Side-chain substitutions in a minibinder against tyrosyl-DNA phosphodiesterase 2

The target is tyrosyl-DNA phosphodiesterase 2 from Petromyzontidae.

Target sequence: MGDKPVHEEGAGGGDPTREPVESVNPWRPSLEQANPDSDQESNSSSSSKDSDVDEGPLSVLCWNVDGLMRDKWRERAQAVYDVVSKNSVDVVFLQEVVISFFIHLSGCAKEGDYSIIPGDTEGYFTAVMLKNSRVRFISHEIFPFPTSTMMRHLLAVKAEVSGRELYLLTSHLESMGPKSEERVRQLRRVLRRMALAPAHAAVIFGGDTNLRDKEVRRMGGLPGGVADVWEELGCPEEARYTWDLSLNDNHQFDPPATPRLRFDRLLFRRVEPRRSSSPAAGSAAVAAFAPLSLRFVGTERLPCGKFPSDHWGLLAHFQLWAERDEAGLDATDALQALDVSGE

Starting binder sequence: MPESYRAIFEEEDLEGFRFFLFVWPELGTANIVWIDNAEAERQAANASDIDPDFDPDRLIQTLRIPIDADSPDEALEIAIERAREIAEENA

Co-folded model of the target and the binder:
Amino acid sequence: MGDKPVHEEGAGGGDPTREPVESVNPWRPSLEQANPDSDQESNSSSSSKDSDVDEGPLSVLCWNVDGLMRDKWRERAQAVYDVVSKNSVDVVFLQEVVISFFIHLSGCAKEGDYSIIPGDTEGYFTAVMLKNSRVRFISHEIFPFPTSTMMRHLLAVKAEVSGRELYLLTSHLESMGPKSEERVRQLRRVLRRMALAPAHAAVIFGGDTNLRDKEVRRMGGLPGGVADVWEELGCPEEARYTWDLSLNDNHQFDPPATPRLRFDRLLFRRVEPRRSSSPAAGSAAVAAFAPLSLRFVGTERLPCGKFPSDHWGLLAHFQLWAERDEAGLDATDALQALDVSGE
Amino acid sequence: MPESYRAIFEEEDLEGFRFFLFVWPELGTANIVWIDNAEAERQAANASDIDPDFDPDRLIQTLRIPIDADSPDEALEIAIERAREIAEENA
């Protein structure tokens, strides 16, 4: 069943306009924040004195929540939020959100510490959640995929954590094995948007890519400046199959099948290493930006007997800032300070 | 269809209804979505322990409207005014 896509039609829906009257995009940026950010105005948080630098890892969750499945959907939506809340996730990428699932999550977010940004309003769509106390929303942009037959799109969000700009992207790429050419076309559009982001931004994509590894090889691999988190962390087997029907029985197939595929992926754009020994001196702009960990979430059955989704959630942590100790200077910075000839 | 677009949203409680207003000024359209709060509470209380297949989607109402506006602020105001009309008609 690895490349037997006959059952993916349930995940993709196949109907680009199946429920147009249920579409909604409830995220509301402030109208004064609807303009593109200016370094002067949007980054004036430089006067925040109660927290000099947020040096904690950035947590990022990617999850196709299977909102099209009606069975136990309210309990499953609550469980998705409970995983987000329990893990204090900073950034959440969601796919297969439908209006009822979205309304439930919006209610949880309103009572909690989260904002939610949908990428479309019809049928099923993507969304981004941001932890309000840590992540400052700046703007968003929705890029429809013009040749998709499944109403797929790219949702891009600009945000900020403690002065570090983030460019956050999610999508649900074209489903089903026969749609390989369109799926790769969509991936190239994603990669282009990642490349075009400002050089100082930390760029993360998370989504249900529906990719098979042969499709990435056919396009010549990922561009040299972009990496897959799972691969970067040494291909950990315990975090490989994000859609694993040998363990996840939310859907029943006839005949029975147990495919295992790595559909859900986190990609990031590499940055050149730069260090600062004194972020308080206002020169801590650039940093280590690298994944630290990757694991599955949503792998426990709910009391109702279902998992939250037929996909596992994919939770990563990223280093945004070079680690330093006030008592001990970064040795790299000290060596660079002694060698000033053009470096 | 533009290469990209942005959305504006307002969440409102009007006359016992909870509204979700999504406005796409660049597309010239809005979706107005609402739930009768009292009916939603009645359905949840009746279904909480008895009907595990309770589907609150049947409580969600949607109206897509065209938006002819010169600015995002005006587009949002048109959607809000329509929501007020809906709330008054159903109050």

Nothing here is measured: structures and effects on binding are all computed predictions.

1. How does R6S/N31Q affect the starting design's binding? Result: Neutrally; predicted binding is about the same. Binder S6 still lies against target H140 but lacks arginine's hydrogen bond to its backbone, while the longer amide at binder position 31 keeps the hydrogen bond to target T121. The pose shifts and trades contacts elsewhere, perhaps offsetting the loss. The start remains the working design.

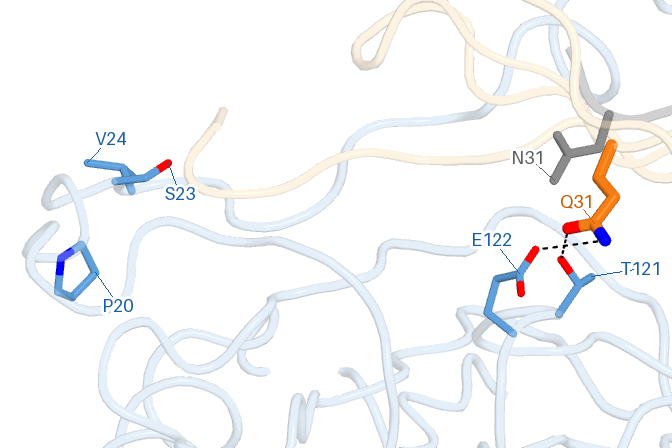
N31Q near target T121 and E122, with the old side chain gray, the new one orange and target residues blue. These views use one predicted model apiece and draw its polar contacts as dashes; the description keeps to bonds found in a majority of the models.

2. Is binding better after F20T/F22I? Result: No, it is predicted to be far worse. The binder's two phenylalanines, on strand 2, rest on target I103 and T121 respectively, and the mutant cannot be placed reliably. Smaller, beta-branched side chains may cover this surface poorly, though neither substitution is tested alone.

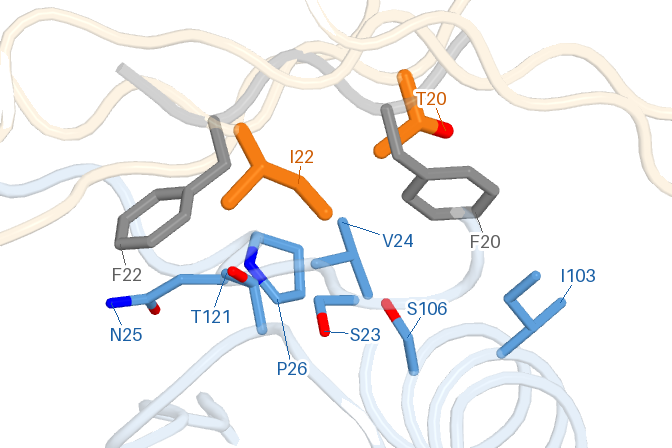
F20T/F22I laid onto the earlier pose, near target I103, S106 and T121.

3. Does R6V/A7I leave binding unchanged? Result: No, modelled binding goes down. Binder loop residues R6 and A7 both hydrogen-bond to target H140, whereas the mutant has no dependable pose. Since mutant 1 tolerates losing the arginine, the trouble may be fitting branched side chains into this loop.

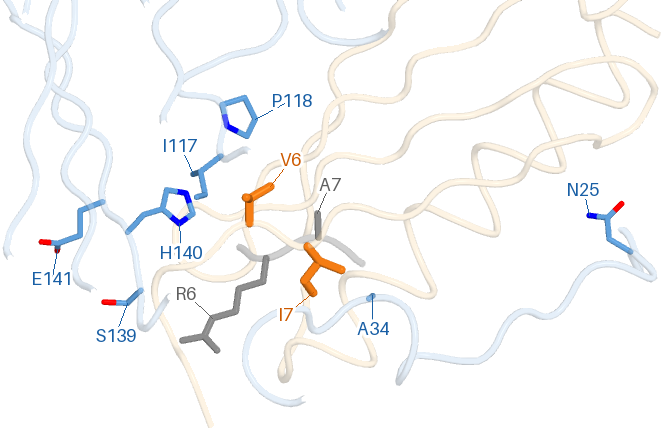
R6V/A7I near target N25, P118 and H140.

4. Does the E3V/N31L mutant bind more tightly than the working design? Result: No, it is expected to bind less tightly. Binder loop position 3 loses its salt bridge to target R193, and L31, on binder strand 3, touches target T121 without asparagine's hydrogen bond. Either polar loss could matter, and the binder also sits differently.

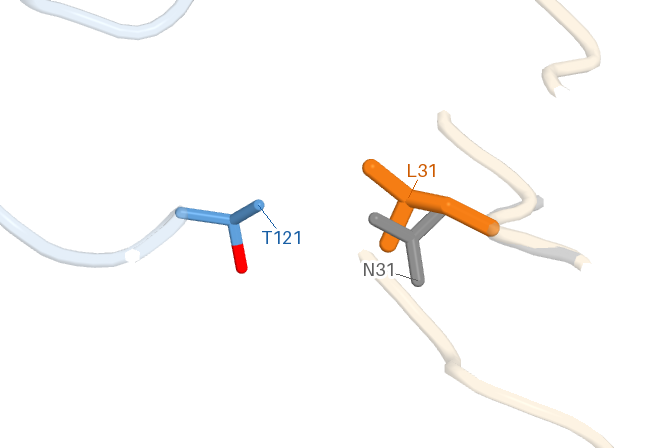
N31L beside target T121, with the old binder laid onto the new pose.

5. Does F9E/D57A make this a weaker binder? Result: Yes, far weaker by prediction, with no trustworthy pose. In the working design, F9 on strand 1 leans on target W27, while binder loop residue D57 pairs with target R70 and hydrogen-bonds to target S100. Putting charge into a hydrophobic contact and removing it from a polar one could both be costly.

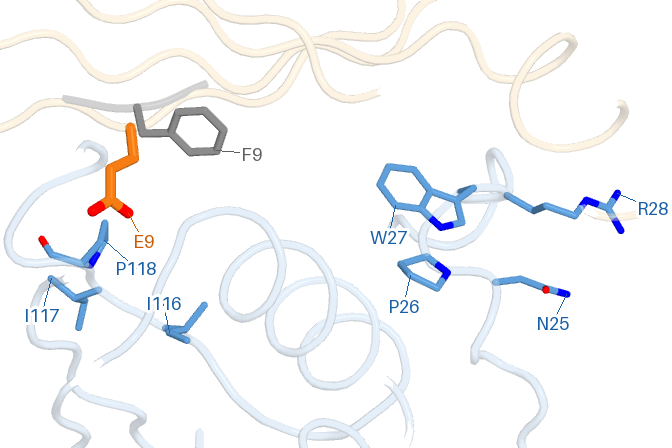
F9E near target W27, I116 and P118.

6. What is the effect of F22L on binding? Result: Favourable; predicted binding improves. On binder strand 2, F22 contacts target T121, whereas L22 meets both D120 and T121 of the target in a different pose. A smaller, flexible hydrophobic side chain plausibly fits this target loop better than a rigid ring. F22L enters the working design.

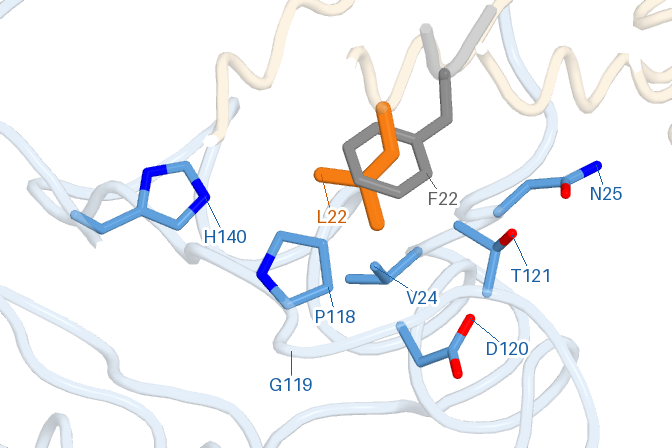
F22L near target G119, D120 and T121.

7. Is binding better after L22K/E41L, or not? Result: It is computed to be far worse. Binder L22 nestles against target D120 and T121, E41 on binder helix 1 has no consistent partner, and the mutant's placement is uncertain. Despite the nearby aspartate, position 22 may need a hydrophobic residue, although E41L could share the blame.

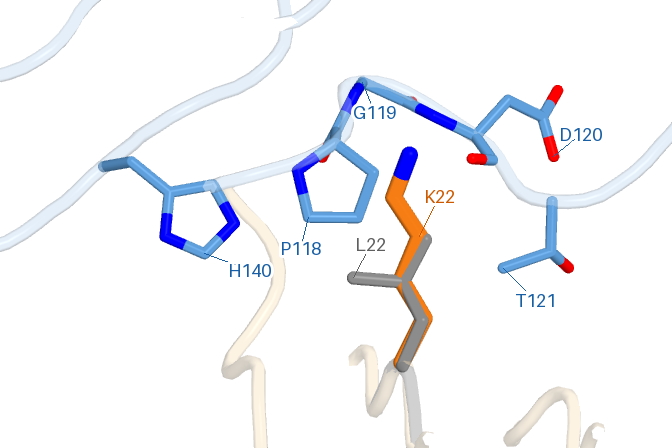
L22K laid onto the earlier pose, near target D120 and T121.

8. Does S4N/E11S leave binding unchanged? Result: Yes, essentially unchanged in the prediction. Like serine, binder N4 hydrogen-bonds to target E141 and rests on target F143, suggesting that either small polar residue suits this loop position. Position 11, on binder strand 1, gives up its hydrogen bond to target S106. Neither substitution is kept.

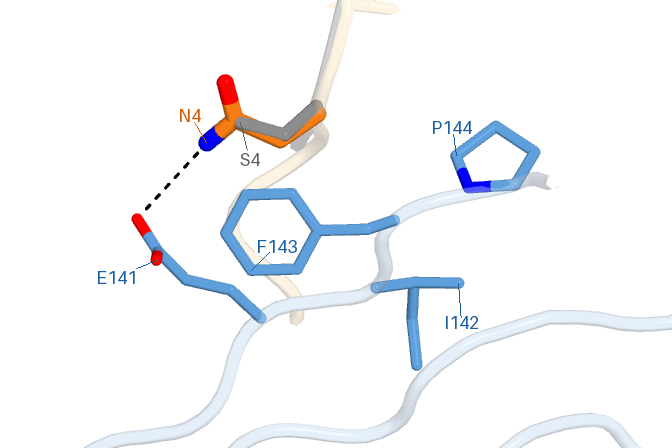
S4N beside target E141 and F143.

9. Does the E10R/E26D mutant hold the target more tightly than the working design does? Result: Yes, it is predicted to bind more tightly. Binder positions 10, on strand 1, and 26, in a loop, make no lasting target contact before or after. The pose shifts, but the contacts do not explain the gain. Both substitutions are carried forward.

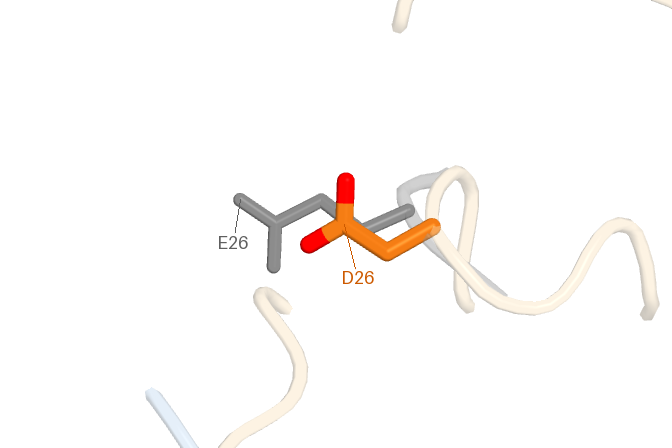
E26D, with no target residue close enough to draw.

10. Does E3Q/Y5M weaken the binder? Result: No, modelled binding stays about level. Binder Q3 forfeits salt bridges to target R192 and R193. Binder M5 keeps the backbone hydrogen bond to target I142 and extends its packing from target P144 to I142 and F143, while binder S4 loses its contacts. Gains and losses may cancel, and the working design stands.

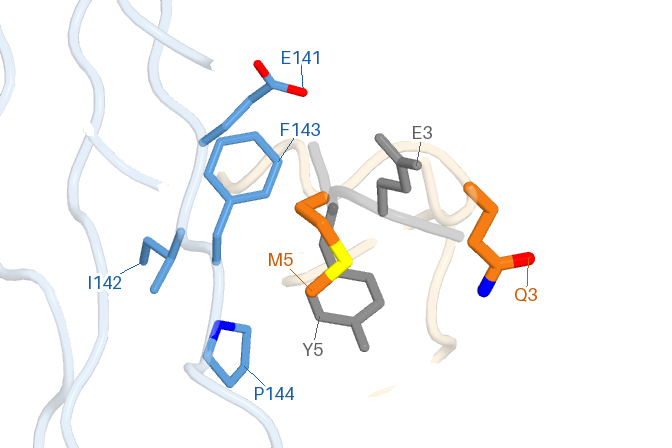
E3Q/Y5M near target I142, F143 and P144, with the old binder laid onto the new pose.

11. How does I8H affect binding? Result: Unfavourably; predicted binding suffers. Either residue at this position on binder strand 1 only grazes target H140, so the contacts offer little explanation. The pose shifts, and isoleucine may simply support the strand better than histidine.

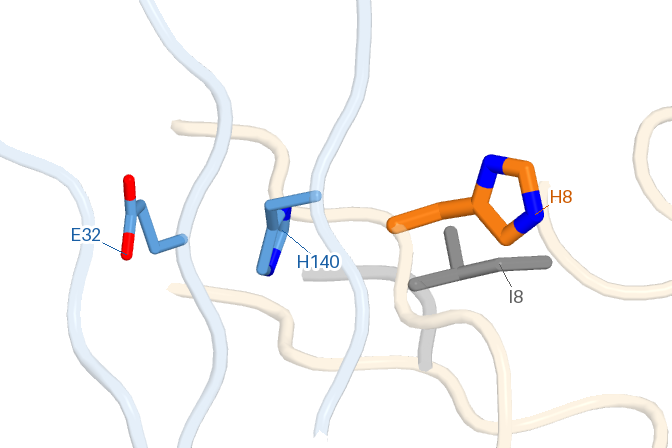
I8H near target E32 and H140.

12. Is binding better after I60S? Result: No, it is expected to be worse. Binder loop residue I60 fits against target W27, I99, S100 and I103, whereas serine merely brushes I99 and I103. Binder D57 also loses its hydrogen bond to target S100. Despite new contacts elsewhere, this largely hydrophobic patch seems to need a substantial nonpolar partner.

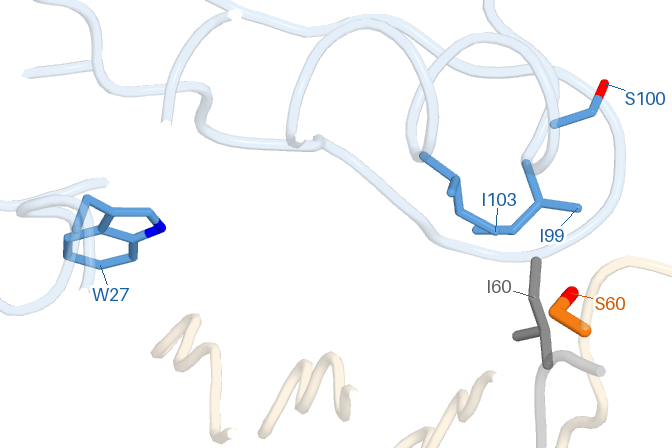
I60S among target W27, I99, S100 and I103.

13. Does A7Y/F20S leave binding as it is? Result: No, computed binding falls steeply. Binder Y7 adds a hydrogen bond to the backbone of target P118 and packs more widely, but loses alanine's backbone-to-backbone bond with target H140. Binder S20 abandons target F102 and I103. Both mutants lacking F20 fare very poorly, which suggests the ring matters, though neither isolates it.

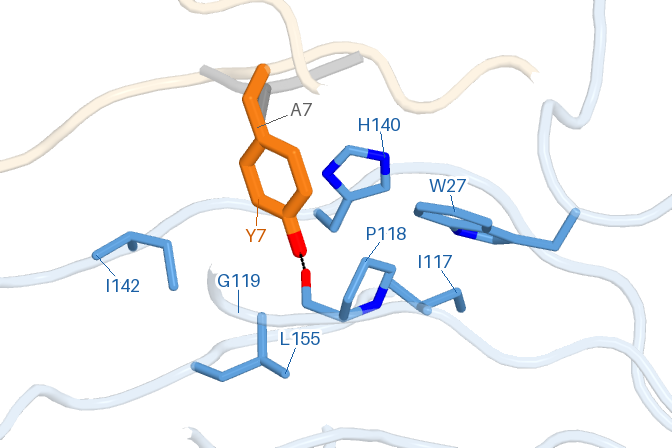
A7Y near target P118, H140, I142 and L155, with the old binder laid onto the new pose.

14. Does the E11N mutant bind more tightly than the working design? Result: No, less tightly, by prediction. Binder position 11 hydrogen-bonds to target S106 both before and after, so the contacts leave the decline unexplained. Lost charge is not a sufficient answer either, since mutant 8 removes it with little net effect.

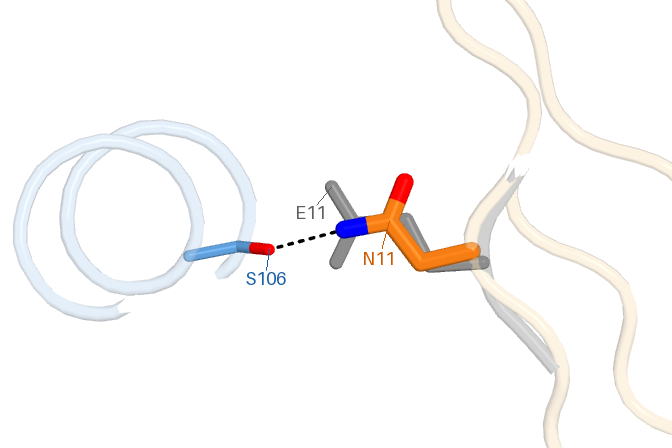
E11N beside target S106, with the old binder laid onto the new pose.

15. Does E41D/D55N make this a weaker binder? Result: No, predicted binding is much the same. In the working design's current pose, binder E41 forms a salt bridge with target R28, which the shorter aspartate preserves. Binder loop position 55 loses its bridge to target R70, suggesting that this pairing is dispensable here. The mutant is not adopted.

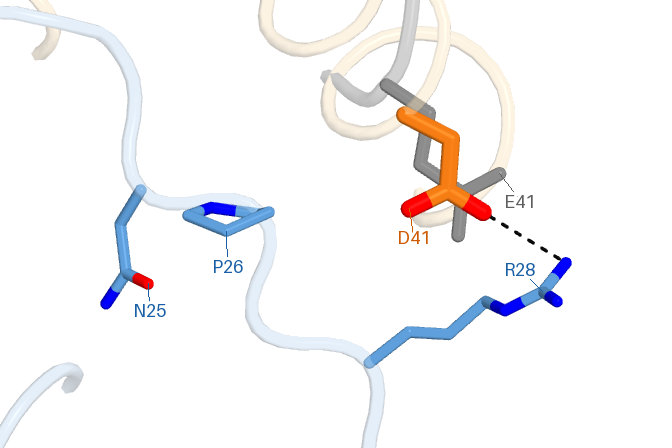
E41D near target N25, P26 and R28.

16. What does W24K/I50D do to binding? Result: The effect is favourable; modelled binding improves. On binder strand 2, W24 skims target G119, D120 and I142, while K24 skims only D120. Binder loop position 50, previously without a stable contact, now just reaches target K72. Each new charge lies near an opposite one, which may help, but the contacts are light and neither substitution is isolated. Both are kept.

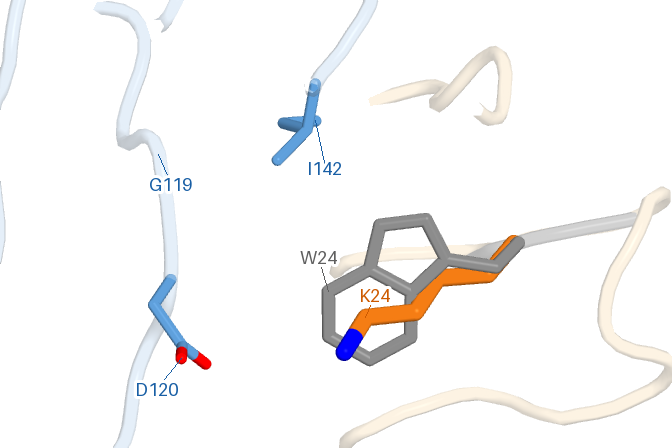
W24K near target G119, D120 and I142.

The best design of the series carries E10R/F22L/W24K/E26D/I50D. It is predicted to bind far better than the start, with a confidently modelled interface.

Final binder sequence: MPESYRAIFREEDLEGFRFFLLVKPDLGTANIVWIDNAEAERQAANASDDDPDFDPDRLIQTLRIPIDADSPDEALEIAIERAREIAEENA

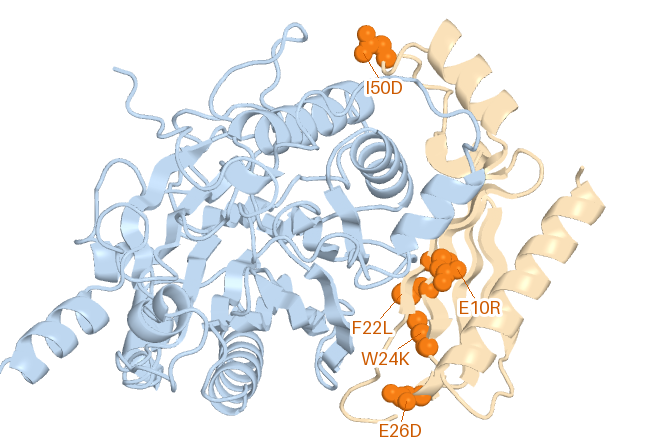
The whole final complex, with the target pale blue, the binder pale orange and side chains that differ from the start as orange spheres.

What, then, does this target want? The predictions favour a hydrophobic centre: aromatic binder F9 and F20 against target F102, binder F20 and I60 against target I103, and leucine at binder position 22 against target D120 and T121. Alongside it, binder positions 5 and 7 pair backbones with target I142 and H140; position 5 accepts tyrosine or methionine, while alanine remains the safest choice at 7.

Around that centre, the favoured design sets polar binder S4, E11 and N31 against target E141, S106 and T121, and charged binder D13, D49 and R64 against target K110, R74 and E122, respectively. The predictions also favour retaining binder I8 and the pairs R10/D26 and K24/D50, despite their scant contact. They argue against serine at binder position 60 and asparagine at 11 and, less certainly because the substitutions come in pairs, against small polar residues at 20, charge at 9 or 22, and bulk at 7.